# A nanobody against a Fido domain-containing protein

The starting design is a nanobody (VHH) that lies across a largely helical face of its target, a Fido domain-containing protein.

Target sequence: MPFIFLTRPLIEQLHKMQIKRFGGSYGLRDEGSLESALARPINKARYGSDDIIELAAAYLFGLVKNHAFIDGNKRIAIVATAVFLMDNGHRIQTTDANLYSFVVAVAAGEIDEEGATHFLRDVCVPCSD

Starting nanobody: QVQLVESGGGLVQAGGSLRLSCAASESISSFLLMGWFRQAPGPEREFVATIIIDDSPTYYRNSVKGRFTISRDNAKNTVYLQMNNMKPEDTAVYYCAALRLPRSGERIISYYWGQGTQVTVSS

Folding the sequences together gives this model.
């Protein structure tokens, strides 16, 4: 309800910046896959979730697993999740190695959405700290 | 190292206006986004506004939407928060924040914060 959600124009812009910086092909592989990934956290909140970490995990998991972009799906998932958390008063505090291993494990199907929630709860802290 | 320096805070009467500035020590074109957060006594630091540096999409906390405007000036490496029709509940320390795109040898996510500037709205 009081959460600030990501929009499709924002995500597409963030993705373009990632491709510009790190290479790869611009563009969406599947528009519906992006819409679905962006809708899931909103639906979770509509149906009663008040847990910012659960919503962040839904973004990360959906963007990784739905594979909506031609390239850079893991990177946009990290970036989008970080932006969502920051806009809602939280930040990711962990090592690069830990974060990379987590996202690779999600992409490989080794961590499900509940597991992603667990991970993010352990590594996210309020911005005020 | 990136430094963010806020300015423009002070005392304003309810209904008045202030403009905050956040000057970055390097080109803001290197950031993914910049934004403003605030902290009043008691509550945690809360989001106010963000701007995505490329193409400048903006996002606002609902309670400030229509009253506050975030903008940028790339030539001055500065982001602004124009605060109009101010209310006593806007009283807080305002912090500038930035999120950087990763670079080789850097963390995947780099957060930067200013020291804050006090804004006080009297009734």
């Amino acid at each position: 309800m009081p959460f600030i959600f990501l929009t499709r124009p924002l995500i597409e812009q963030l993705h373009k910046m990632q491709i510009k910086r790190f290479g790869g092909s611009y563009g969406l592989r599947d528009e519906g896959s992006l819409e679905s990934a962006l809708a899931r956290p909103i639906n979770k909140a509509r149906y009663g979730s008040d847990d910012i970490i659960e919503l962040a995990a839904a973004y990360l998991f959906g963007l990784v697993k739905n594979h909506a972009f031609i390239d850079g799906n893991k990177r946009i998932a990290i970036v989008a999740t970080a932006v969502f958390l920051m806009d809602n008063g939280h930040r990711i505090q962990t090592t690069d190695a830990n974060l990379y291993s987590f996202v690779v494990a999600v992409a490989a199907g080794e961590i499900d959405e509940e597991g992603a929630t667990h991970f993010l709860r352990d590594v996210c802290v309020p911005c005020s700290d | 190292q990136v430094q963010l320096v806020e300015s423009g805070g002070g005392l304003v009467q309810a209904g008045g206006s202030l403009r905050l500035s956040c000057a970055a020590s390097e080109s803001i074109s290197s950031f993914l986004l910049m934004g403003w957060f605030r902290q009043a006594p008691g509550p945690e630091r809360e989001f106010v506004a963000t701007i995505i540096i490329d193409d400048s999409p903006t996002y606002y906390r609902n309670s400030v939407k229509g009253r506050f405007t975030i903008s940028r000036d790339n030539a001055k490496n500065t982001v602004y928060l124009q605060m109009n029709n101010m209310k006593p509940e806007d009283t807080a320390v305002y912090y500038c924040a930035a999120l950087r795109l990763p670079r080789s040898g850097e963390r995947i996510i780099s957060y930067y914060w200013g020291q804050g500037t006090q804004v006080t709205v009297s009734s």

Numbering is sequential along each chain and follows no antibody scheme. The nanobody's CDR1 and CDR2 cover target L10, L14, M17, V79 and V83. CDR3 runs from target R21 and F22 past I78 and D96 to the strand bearing R91 and I92, while framework residues rest against target I4, M86 and D87.

All structures and binding effects here are computed, not measured, and may be mistaken. Each variant is compared with its parent, the best design up to that point.

## 1. P102N

The predicted consequence of P102N for complex formation is a gain. The CDR3 proline lies against target F22, which the asparagine only grazes. Elsewhere, the backbone of nanobody S29, S30 and F31 now hydrogen-bonds to target R21, and nanobody R103 no longer crowds that like charge, although D54 loses a hydrogen bond to target Q13. Removing the rigid proline may let the loops settle around R21. This variant becomes the parent.

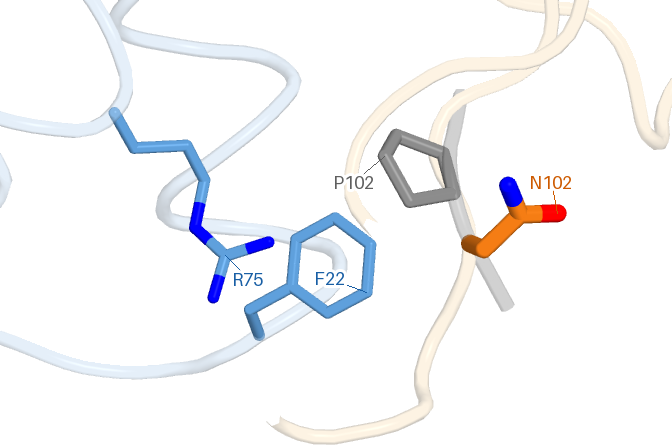
P102N beside target F22 and R75, with the old side chain gray, the new one orange and target residues blue. In every panel, a dashed line is a polar contact in that particular model; a bond that most other predictions lack is treated as absent in the text.

## 2. R107I

R107I, placed in the parent, shifts predicted binding favorably. In CDR3, the arginine leans on target D96, whereas the isoleucine lies against target R75. Nanobody I109 also regains contact with target A82. A compact hydrocarbon plausibly suits the aliphatic stem of R75 without bringing a second positive charge near it. The mutation is carried forward.

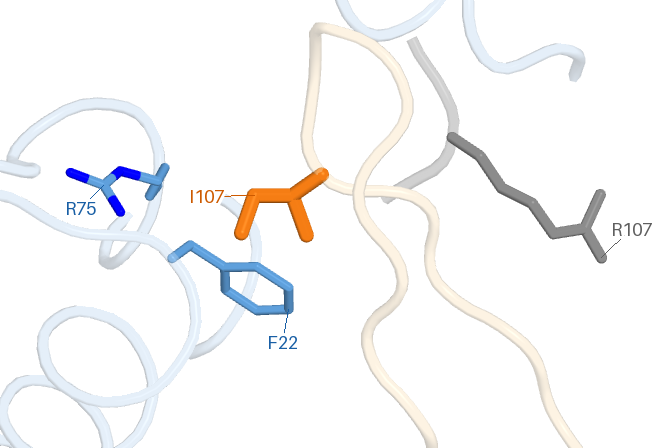
R107I near target F22 and R75, with the old nanobody superimposed on the new pose.

## 3. I53Y

Should I53Y be adopted, the target is predicted to be held more weakly. This CDR2 isoleucine has no persistent contact. Tyrosine reaches target M17, but nanobody I52 loses that same methionine and D55 loses its hydrogen bond to target Q13. The ring seems to displace its neighbors, and the parent stays.

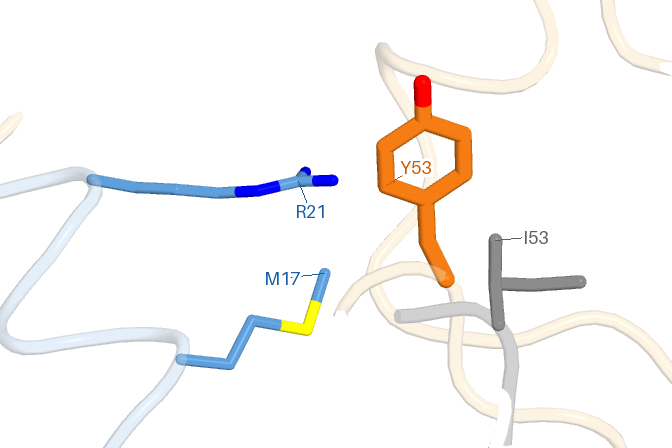
I53Y with target M17 and R21.

## 4. I108P

For I108P, the computed result is a loss in binding. Both residues touch target D96, and nanobody I107 even gains target Y100, so the contacts do not explain it. Proline may constrain the CDR3 backbone unhelpfully. The mutation is dropped.

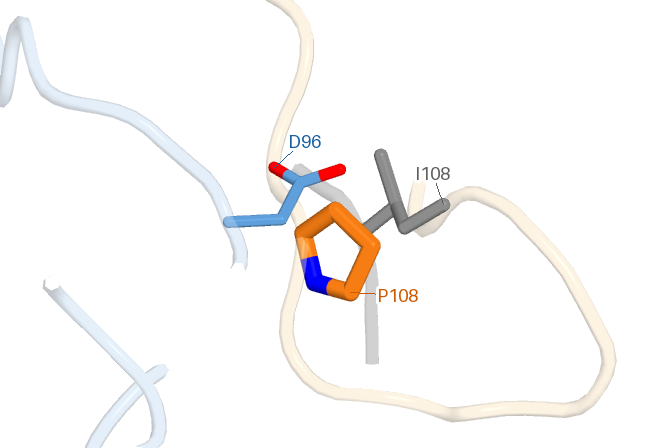
I108P beside target D96.

## 5. I52L/S56G/I109L

Introduced together, I52L/S56G/I109L shifts predicted binding favorably. In CDR2, L52 keeps the isoleucine's contacts with target L10, L14 and M17 and adds Q13, while G56 brushes Q13 where serine had no lasting contact. In CDR3, L109 extends from target I78 and A82 to I92 and L99. Leucine branches farther from the backbone than isoleucine and may fill these hydrophobic patches better, but no single mutation can be credited. All three enter the parent.

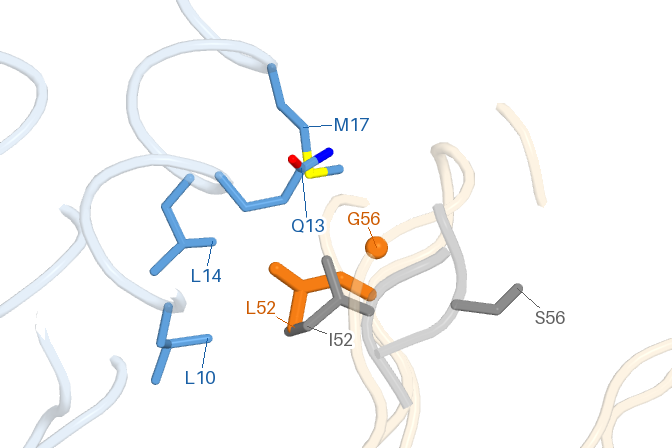
I52L and S56G with target L10, Q13, L14 and M17.

## 6. E106D

With E106D, the target is expected to be held about as tightly. The CDR3 glutamate only skims target Y100, and the shorter aspartate makes no sustained contact. That touch appears dispensable, and the parent is retained.

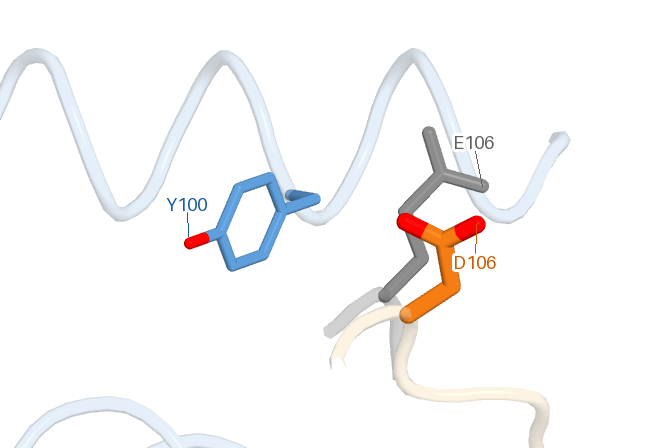
E106D near target Y100.

## 7. S30R

S30R makes no appreciable difference to predicted complex formation. The CDR1 serine hydrogen-bonds through its backbone to target R21, which the arginine merely brushes. Neighboring backbone bonds persist and may compensate. The parent is unchanged.

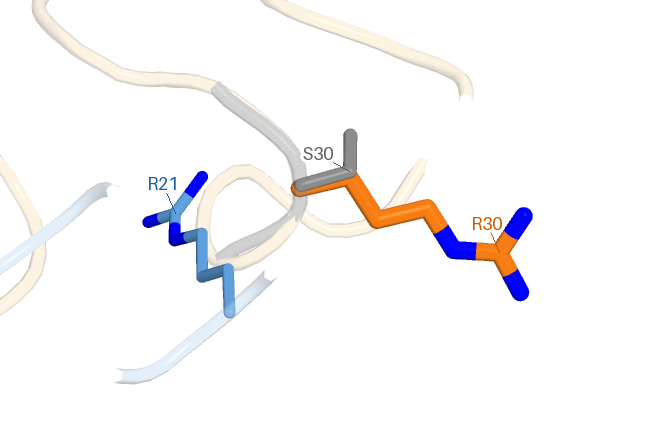
S30R beside target R21.

## 8. I53Y

I53Y, placed in the present parent, shifts predicted binding sharply for the worse. Tyrosine again presses on target M17, which isoleucine only grazes. Despite gains around target M86 and D87, nanobody F31 loses its bond to target R21, L32 loses target L14, and L52 loses target Q13. Bulk here apparently unsettles both CDR1 and CDR2, and the variant is discarded.

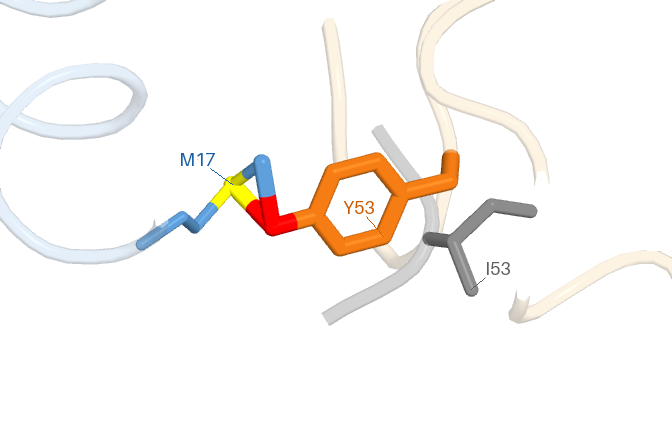
I53Y against target M17.

## 9. D54I

Should D54I be adopted, the modelled hold on the target is far weaker. The CDR2 aspartate forms a salt bridge with target R21 and a backbone hydrogen bond to Q13, and touches M17. Isoleucine keeps only M17. The pose moves, and nanobody S29 and F31 lose their bonds to R21, suggesting that the acid positions this arginine for CDR1. The parent keeps D54.

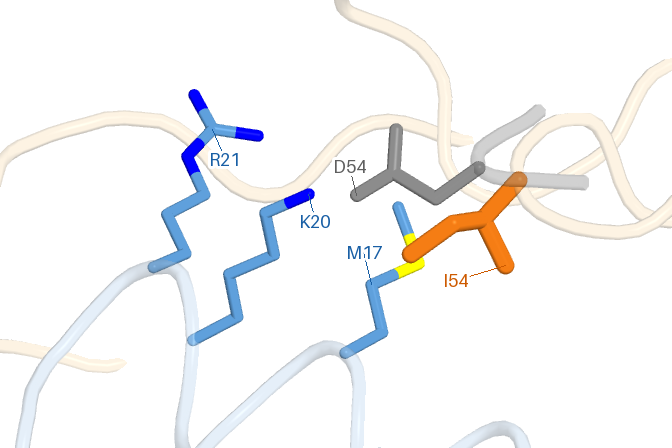
D54I with target M17, K20 and R21.

## 10. S29D

The predicted effect of S29D on complex formation is negligible. Serine and aspartate both hydrogen-bond to target R21 through the CDR1 backbone, which probably explains why the side chain matters little. The parent stands.

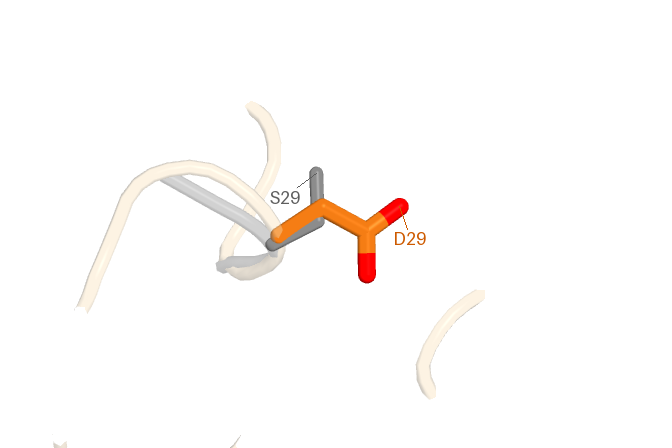
S29D, with no target residue close enough to be drawn.

## 11. S104D

S104D leaves predicted binding about where it was. The CDR3 serine touches target F22, while aspartate has no regular partner. Nanobody R103 takes over at F22 and bonds to its backbone, but approaches the like charge of target R75. These changes may cancel, and the mutation is not kept.

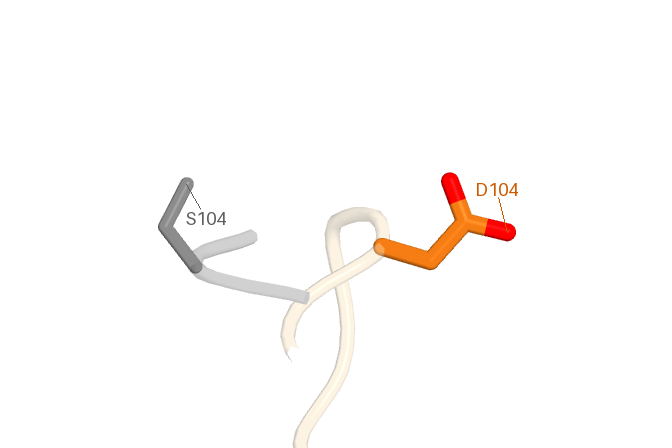
S104D, with the old nanobody superimposed on the new pose and no target residue near enough to draw.

## 12. D54E

With D54E, the target is predicted to be held about equally well. Glutamate preserves the contact with target M17 and the salt bridge to R21, adding one to K20 while giving up the backbone bond to Q13. Set beside D54I, this suggests that charge matters more than length. The parent stays.

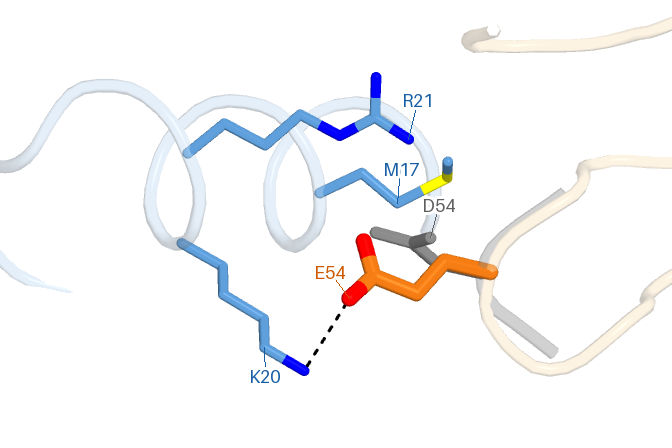
D54E with target M17, K20 and R21.

## 13. T50N

For T50N, the computed consequence is essentially no change in binding. The CDR2 threonine just reaches target D87, and asparagine hydrogen-bonds to it. The new bond may only repay the cost of displacing water from both groups. T50 is retained.

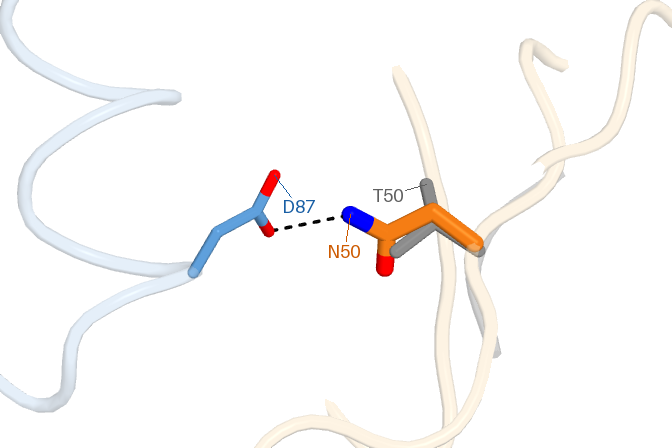
T50N beside target D87.

## 14. S30R/L52I/L109V

S30R/L52I/L109V shifts predicted binding strongly downward. R30 keeps the backbone bond to target R21, but I52 gives up target Q13 and M17, and V109 retains only target A82, losing I78, I92 and L99. Nanobody Y111 also loses its bond to target I92. Since S30R alone is tolerated, thinner packing at 52 and 109 is the likely cause, though their shares cannot be separated. None is adopted.

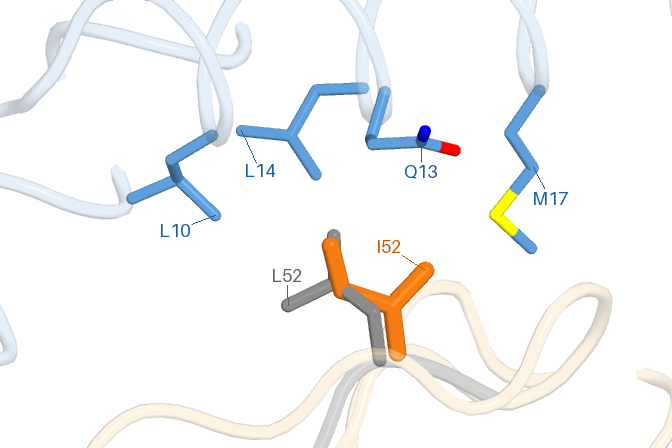
L52I with target L10, Q13, L14 and M17.

## 15. Y111R

Should Y111R be adopted, the predicted grip on the target is much weaker. The CDR3 tyrosine lies against target M86 and R91 and hydrogen-bonds to the backbone of I92. The variant yields no reliable pose, so its contacts are unknown. Arginine would remove the aromatic ring and could repel R91. The tyrosine stays.

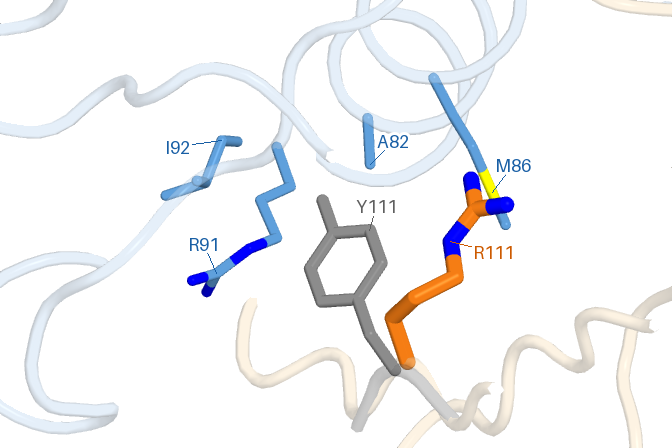
Y111R, with the variant superimposed on the earlier design's pose, among target A82, M86, R91 and I92.

## 16. S29Q

S29Q brings no clear change in predicted complex formation. Like serine and aspartate, glutamine supplies the backbone bond to target R21. Lost contacts with target V79 and L99 elsewhere carry no evident cost. The parent remains.

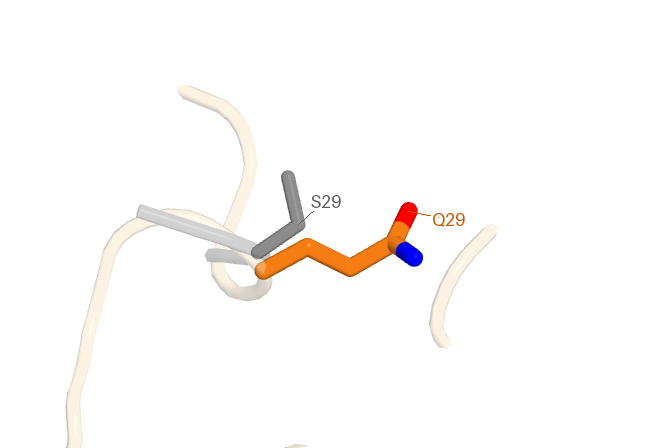
S29Q, with no target residue within drawing range.

## 17. I107V

I107V leaves modelled binding essentially in place. Valine, like the parent's isoleucine, rests against target R75 and I78, so a smaller branched hydrocarbon seems sufficient. Isoleucine is kept.

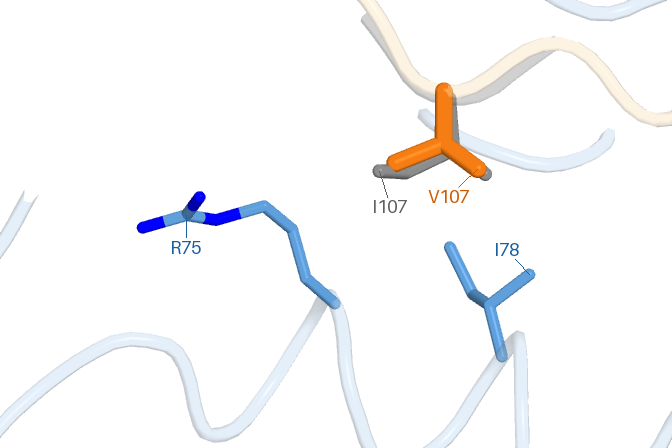
I107V against target R75 and I78.

## 18. L33I/D55V/I107Q

With L33I/D55V/I107Q, the target is expected to be held far more weakly. In CDR1, I33 only brushes target V83 and M86, where leucine sat firmly against V83. V55 grazes target Q13, as aspartate did, and also M17. Polar Q107 leaves target R75 and I78, and nanobody Y59 loses its hydrogen bond to target D87. Lost hydrophobic packing is a plausible cause, but no one mutation can be blamed. The parent is retained.

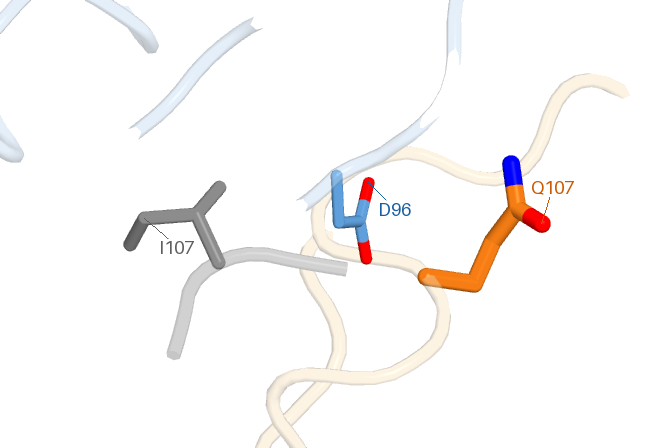
I107Q near target D96, with the old nanobody superimposed on the new pose.

## What the target asks of a binder

The best design is variant 5, carrying I52L/S56G/P102N/R107I/I109L. It is predicted to bind far better than the starting nanobody, with a confidently modelled interface.

Final nanobody: QVQLVESGGGLVQAGGSLRLSCAASESISSFLLMGWFRQAPGPEREFVATILIDDGPTYYRNSVKGRFTISRDNAKNTVYLQMNNMKPEDTAVYYCAALRLNRSGEIILSYYWGQGTQVTVSS

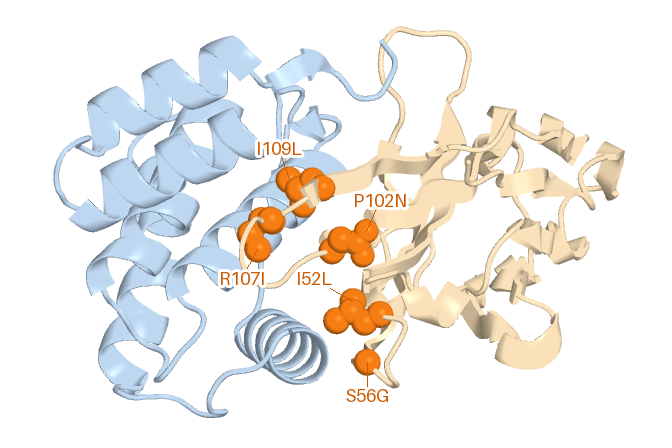
The final complex, with the target pale blue, the nanobody pale orange and side chains that differ from the start as orange spheres.

The predictions favor hydrophobic side chains along the target's helices. The best combination puts leucine at nanobody 52, over target L10, L14 and M17, and leucine at 109, among target I78, A82, I92 and L99. Isoleucine or valine suits 107, against target R75 and I78, and tyrosine at 111 joins target M86 to the neighboring strand.

On the polar side, the models favor an acid at nanobody 54 to pair with target R21, backed by the CDR1 backbone at 29 to 31, and asparagine over proline at 102. The substitutions tried singly at 29, 30, 50, 104 and 106 make little predicted difference.

The predictions weigh against tyrosine at 53, isoleucine in place of the acid at 54, proline at 108, arginine at 107 or 111, and combinations that thin the hydrophobic packing. An added contact is of little use if it unseats those around it.